# Nanobody design against a Rokubacteria Rieske domain

The target was a Rieske domain-containing protein from Candidatus Rokubacteria bacterium.

Target sequence: MEFVPIARLEEIPAGEARLFERHGVRALLTRVGDTVFALQARCPHRGCDWNGATLDGEILACPRCRFRYSARTGLNPLTTACHVNQSTAEYHYRNFPEGRAELYDVRVDAETVTVATAPRPFRKVVV

Starting nanobody, numbered sequentially along the chain: QVQLVESGGGLVQAGGSLRLSCAASGSDFSIFATGWYRQAPGKQRELVAVITDLGHTNYADSVEGRSTISSDNAKNTVYLQLSSLKPEDTAVYYCNAGVGFLSPGGGQAEYWGQGTQVTVSS

In silico complex, binder last:
């Protein structure tokens, strides 16, 4: 899989997520502790600009539609608060495009952050 | 706060049909997905059907071809039409909704209805 440099580590904010665009790749980047996350450039819900989305732990909140997504998994945090194994929220966020943010693999080499040019594979939950 | 109220359950003979309704009430909320679940005695609760605020649907294999989930967004109501009912469809049917609150700083929550009994006699 091809990786391209997209940012220096020092440019990546903590506590919010910021859009970077380099070498033909656009990604929303953020940092939690020593881990850098890279997500699709637009909010998965209705495609709004979510540059500057805030973080609560690893959870991003879109500043426009208020939808929330884990920076680590791409899923809405309601999938972890469910009373049953496959609640509507978990099913929605795992199985429909608007329910999940695409993630990109990230590598940090010295102070250079590189991202994969294709998103991680996604699989629907079979009912 | 959001409340979900199911209705439309009851006793029906095998081969019959029922339409279940899930009505949502509250203020300053938007439903992003609604699901119908059922739980028969001695079994785990299982998903029956899901509809999203973008109109996407999916059905469990056990009811595909015999059920239709639909919504009336003006009434904040989701319907589950069940047809060709079998005794195996006997269960309590629950609706579940994932909700986003529209105010700045508003969160997300998941709500369940109280359930409605469906009994299919042979």

All structures and binding changes described here were computed predictions, not experimental observations.

## CDR3 near target F67

Step 1 made the edit G98L in the binder's CDR3, where the glycine had no steady contact with the target. This was predicted to improve binding, and the design became the incumbent. L98 packed against target F67 and A89, while a few contacts elsewhere came and went. The leucine probably filled vacant space beside a nonpolar surface.

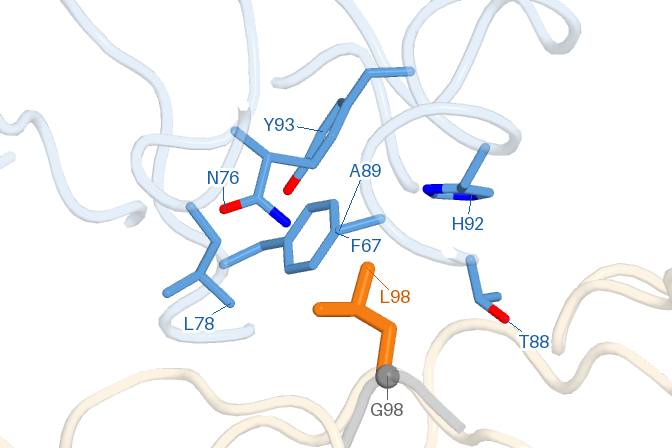
G98L near target F67, A89 and Y93, with the old side chain in gray, the new one in orange and target residues in blue. Here and below, any dashes link polar atoms that lie close in one sampled model; the discussion ignores those that don't recur across predictions.

Step 2 tried G100F at another CDR3 glycine without a steady partner. The predicted effect was negative, so the edit was dropped. The ring lay against target R66, but binder E110 stopped packing on target T88. The loop may have needed glycine's flexibility more than the added contact.

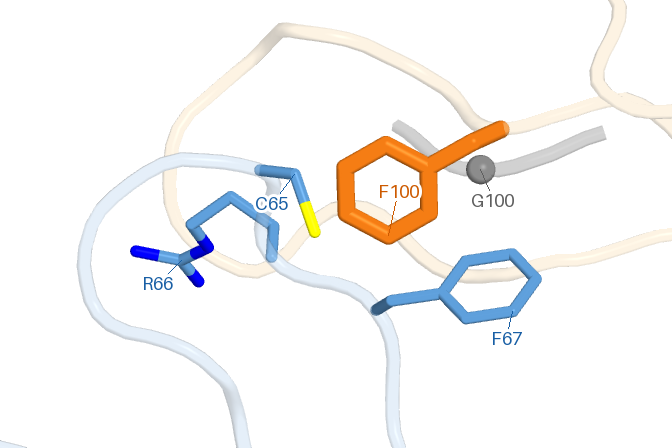
G100F near target C65, R66 and F67.

## CDR2 and the surface around target R46 and F96

In step 3, L54A shortened a CDR2 leucine that rested on target H45, R46 and E98. Binding was predicted to weaken, and the leucine stayed. Alanine only grazed target E98, suggesting that a longer side chain was needed to cover this patch.

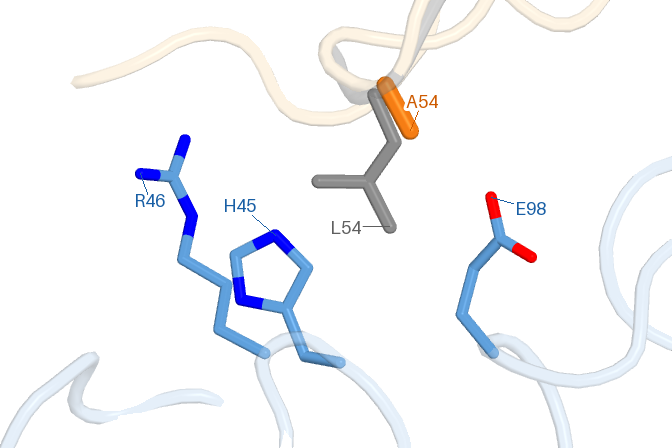
L54A beside target H45, R46 and E98.

Step 4 combined H56R, N58D and G100F. Binder H56 had packed on target F96 and hydrogen-bonded to E98, binder N58 had hydrogen-bonded to target Y91 and packed on Y91 and F96, and binder G100 had been free. The set was predicted to impair binding and was discarded. R56 formed a salt bridge with target E98 and D58 formed one with target K124, while F100 only brushed target C65. Since G100F had been unfavorable alone, it may have masked a benefit from the charge pairs.

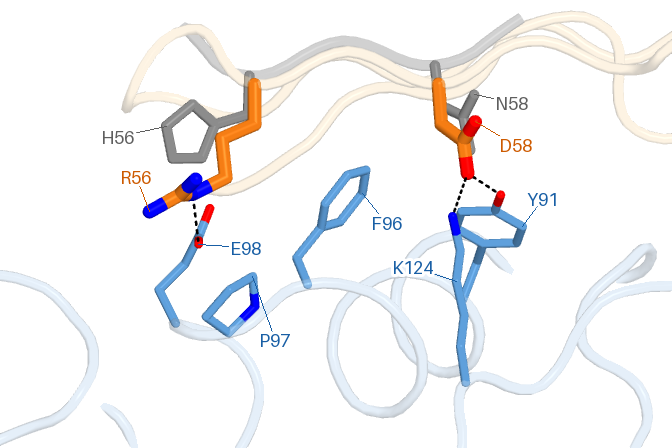
H56R and N58D with target Y91, F96, P97, E98 and K124.

Step 5, D53A, removed a CDR2 aspartate that hydrogen-bonded to and packed on target H45 and formed a salt bridge with target R46. The predicted effect was negative, and the incumbent stood. Alanine hardly reached either residue, so the loss of those polar interactions was the likely cause.

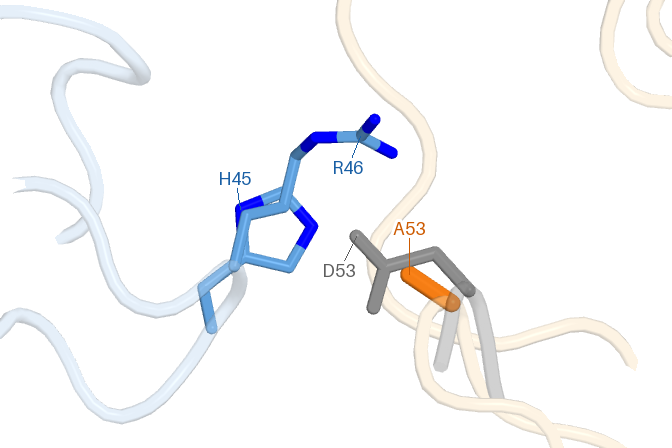
D53A at target H45 and R46, with the old binder superimposed on the new pose.

## The loops around target T88 and H92

Step 6 brought together T52Y, L98N and Q108S. Binder T52 had packed on target H92 and F96 and hydrogen-bonded to E98, and binder L98 had rested on target F67 and A89. Binder Q108 had packed on target F67, R68 and L78, with hydrogen bonds to N76 and the R68 backbone. The trio was predicted to weaken binding severely and was rejected. No reliable pose emerged, so the loss could not be traced to any one edit.

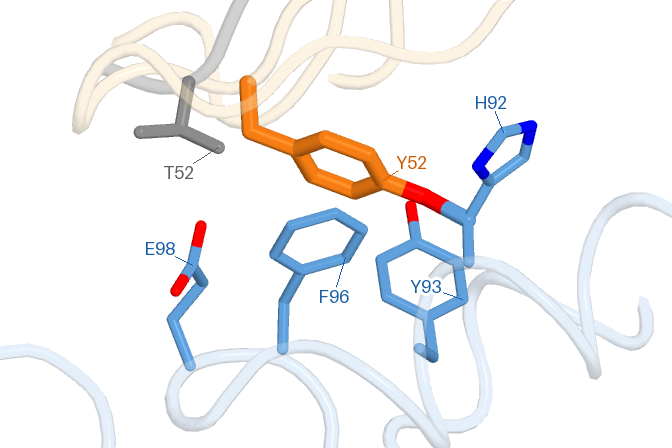
T52Y near target H92, Y93, F96 and E98.

Step 7 tried A33G, T34A and S103E. In CDR1, A33 had packed on target H92 and T34 had grazed target T88, while S103 in CDR3 had no steady partner. Together they were predicted to impair binding, and none was kept. None of the new residues made a lasting contact, and binder N96 lost its backbone hydrogen bond to target T88. Trimming CDR1 may have loosened the fit, though the edits were not tested separately.

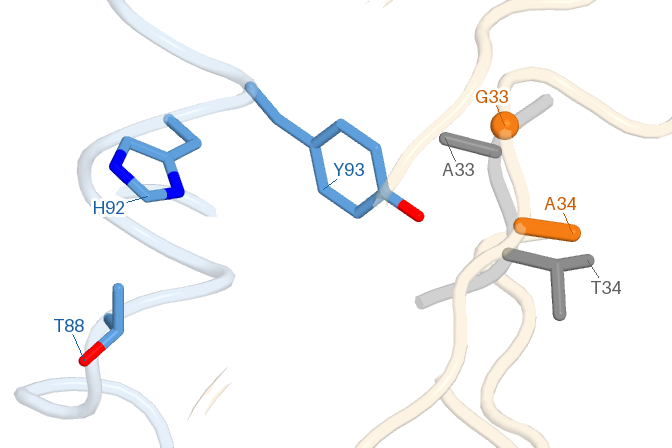
A33G and T34A near target T88, H92 and Y93.

Step 8 made A33I, H56R and N58D. The binder's alanine had touched target H92, its histidine target F96 and E98, and its asparagine target Y91 and F96. This combination was predicted to strengthen binding and became the incumbent. I33 reached target T88, H92 and F96. R56 lay along target F96, P97 and E98 and formed a salt bridge with E98. D58 kept the hydrogen bond to target Y91 but showed no salt bridge to K124 this time. Fuller packing and the charge pair plausibly outweighed some lost contacts, including the bond from binder T52 to target E98, but no single edit could be credited.

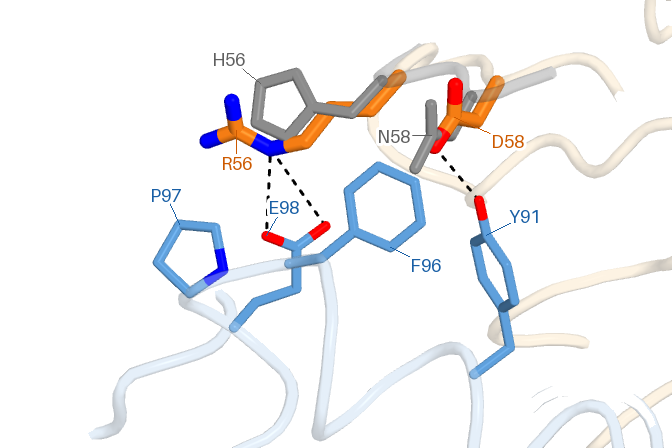
H56R and N58D against target Y91, F96, P97 and E98.

Step 9 applied G100F to the new incumbent, whose glycine still had no steady contact. The predicted effect was strongly negative, and glycine was retained. The complex could not be placed with confidence, leaving no contacts to interpret. Every design carrying this phenylalanine had fared worse, consistent with a loop that tolerated bulk poorly here.

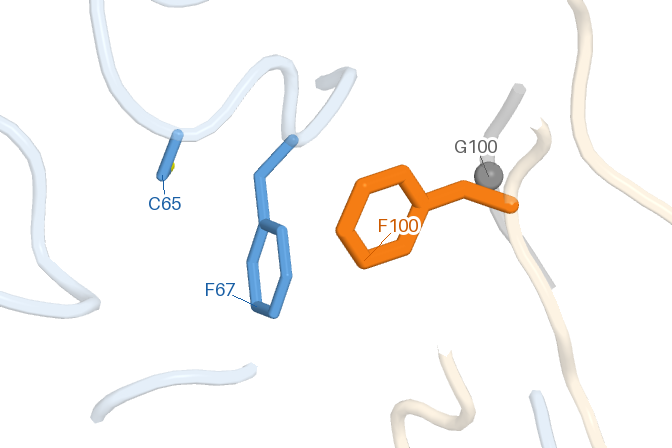
G100F near target C65 and F67.

Step 10 paired the reversions I33A and R56H with A109G. Binder I33 had packed on target T88, H92 and F96, R56 had held the salt bridge to target E98, and A109 had skimmed target L78. Binding was predicted to weaken, so the incumbent remained. A33 touched only target H92, H56 offered a hydrogen bond in place of the salt bridge, and G109 still skimmed target L78. This fitted a benefit from I33, R56 or both, although A109G may also have contributed to the loss.

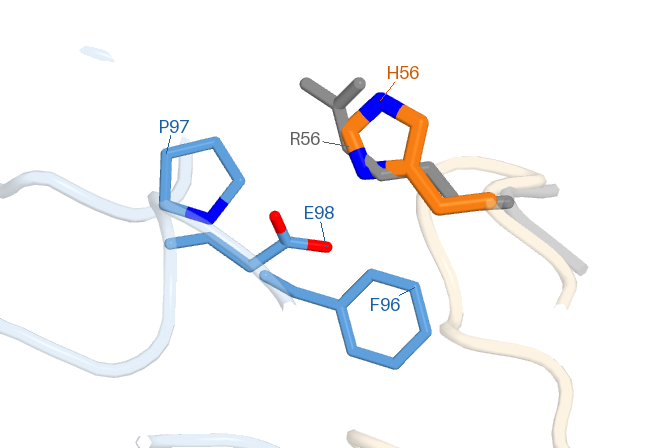
R56H beside target F96, P97 and E98.

## The patch at target H45 and R46

Step 11 combined I33L, D53G and L54H. Binder I33 had sat on target T88, H92 and F96, D53 had bonded to target H45 and R46, and L54 had covered target H45, R46 and E98. The edits were predicted to impair binding sharply and were dropped. There was no trustworthy pose to inspect. Losing the aspartate probably played a part, given step 5.

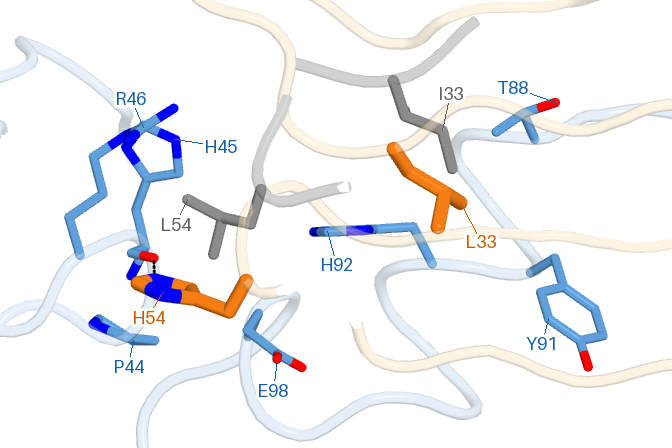
L54H and I33L with target H45, R46, T88, H92 and E98.

Step 12 changed that same leucine alone, with L54R replacing the side chain on target H45, R46 and E98. The predicted effect was large and negative, and L54 stayed. The arginine hydrogen-bonded to the backbone of target H45 but lay against target R46. Repulsion between the positive charges probably added to the cost of losing the leucine's packing.

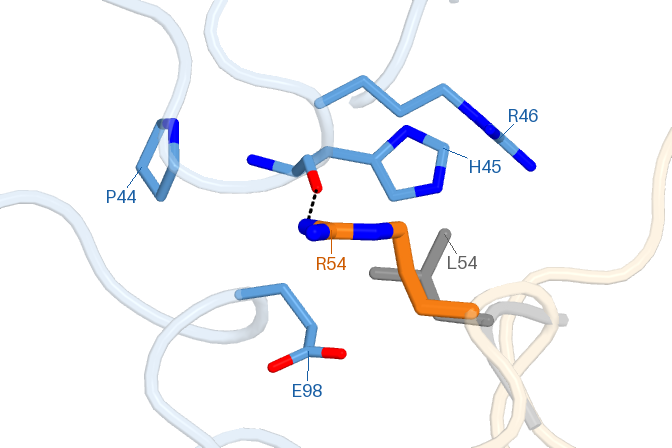
L54R near target P44, H45, R46 and E98.

## The surface from target F67 to A89

Step 13, L98Y, enlarged the CDR3 leucine that packed on target F67 and A89. It was predicted to weaken binding and was not carried forward. The tyrosine touched target L78, T88, A89 and Y93 and hydrogen-bonded to Y93, but it left F67. Binder F32 also came off target H45 and F67, and binder I33 came off target F96. The larger ring seemed to gain its contacts at its neighbors' expense.

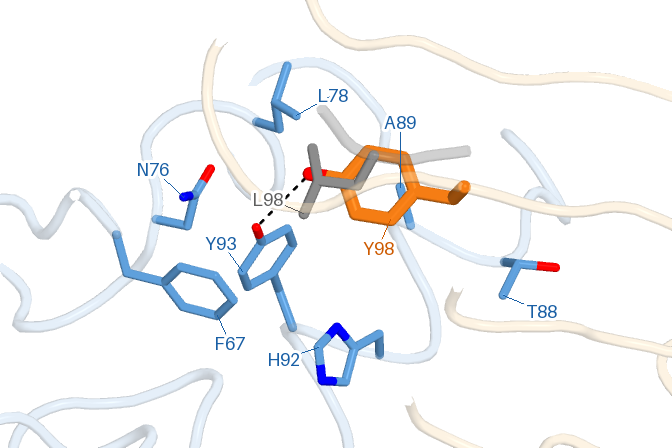
L98Y among target F67, L78, T88, A89 and Y93.

In step 14, F32S replaced the CDR1 ring that spanned target H45 and F67. The edit was predicted to impair binding, so F32 was kept. Serine touched only target F67, and binder L54 also lost target H45. The ring probably helped hold this shared patch together.

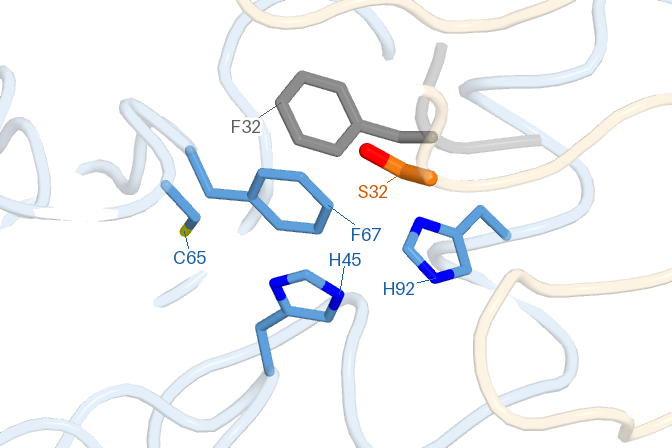
F32S near target H45, F67 and H92.

Step 15 tried Q108Y, where the CDR3 glutamine packed on target R68 and hydrogen-bonded to its backbone. Binding was predicted to weaken greatly, and the edit was rejected. Tyrosine preserved both interactions and added packing on target F67, N76 and L78, so the contacts did not explain the result.

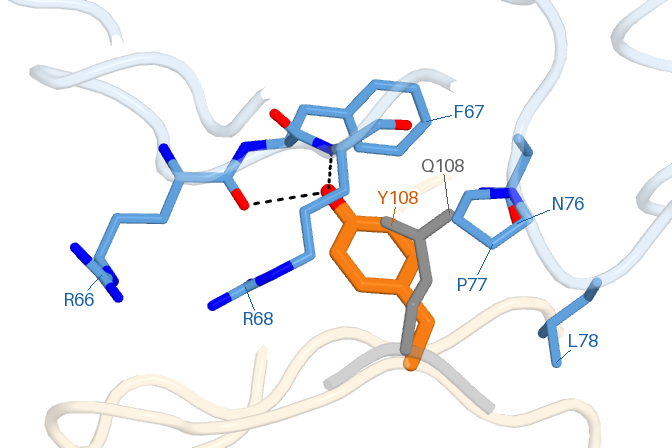
Q108Y beside target F67, R68, N76 and L78.

Step 16, F101G, removed a CDR3 ring that only brushed target R66 and R68. The predicted effect was positive, and this design became the incumbent. The backbones of binder G101 and S103 now hydrogen-bonded to target R68. Glycine probably let the loop settle against the arginine, at little cost in packing.

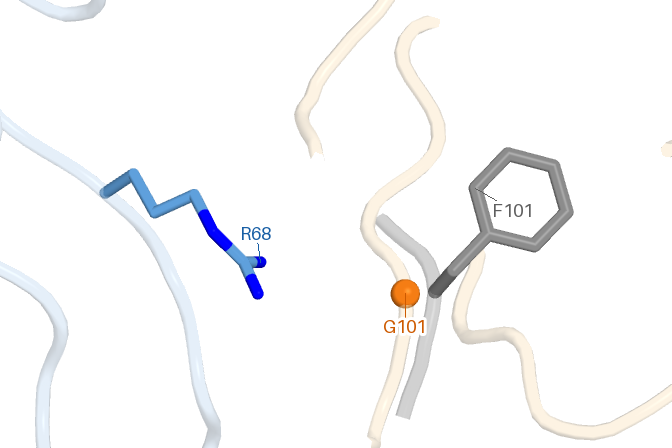
F101G next to target R68.

Step 17 made E110H in CDR3. The glutamate had packed on target S87 and A89 and hydrogen-bonded to S87 and to the backbone of T88 and A89. The edit was predicted to impair binding and was discarded. Histidine merely grazed target L78, the pose shifted, and binder I33 lost target T88 and H92. The glutamate's hydrogen bonds had likely helped fix the binder's orientation.

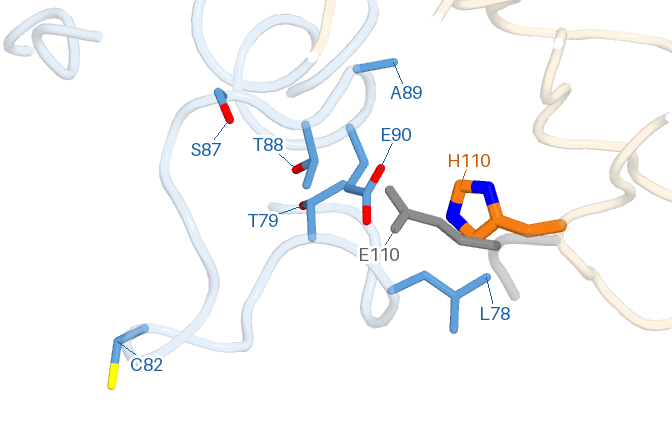
E110H near target L78, S87, T88 and A89.

## What the target favored

The best design came from step 16 and carried A33I, H56R, N58D, G98L and F101G. It was predicted to bind far more strongly than the starting nanobody, with a confidently modelled interface.

Final sequence: QVQLVESGGGLVQAGGSLRLSCAASGSDFSIFITGWYRQAPGKQRELVAVITDLGRTDYADSVEGRSTISSDNAKNTVYLQLSSLKPEDTAVYYCNALVGGLSPGGGQAEYWGQGTQVTVSS

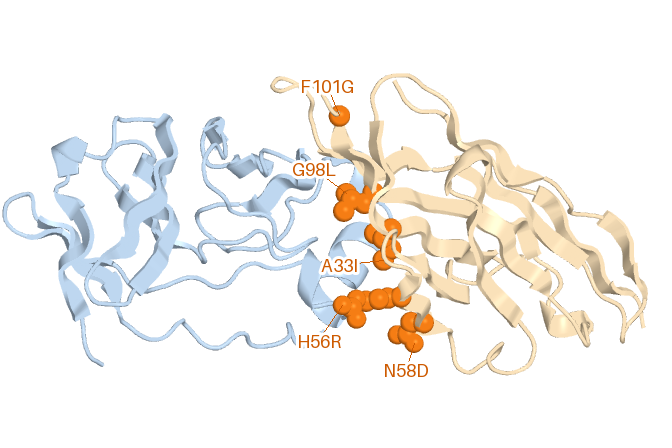
The final complex, with the target in pale blue, the binder in pale orange and the side chains that differ from the start as orange spheres.

The predictions favored nonpolar side chains of fitting size: binder F32 across target H45 and F67, L54 over target H45, R46 and E98, and L98 against target F67 and A89. Binder I33 on target H92 and F96, R56 paired with target E98, and D58 at target Y91 were favored as a group.

Among polar contacts, they favored acidic side chains at binder 53, facing target H45 and R46, and at binder 110, facing target S87 to A89. Binder Y37 and N96 also hydrogen-bonded to target T88, though neither was varied. Near target R68, the predictions favored glutamine at binder 108 and glycines at 100 and 101, with the loop bonding through its backbone.

They argued against a positive charge beside target R46, against shrinking binder 32, 53 or 54, and against aromatic rings at binder 98, 100, 101 or 108, even where a ring added contacts.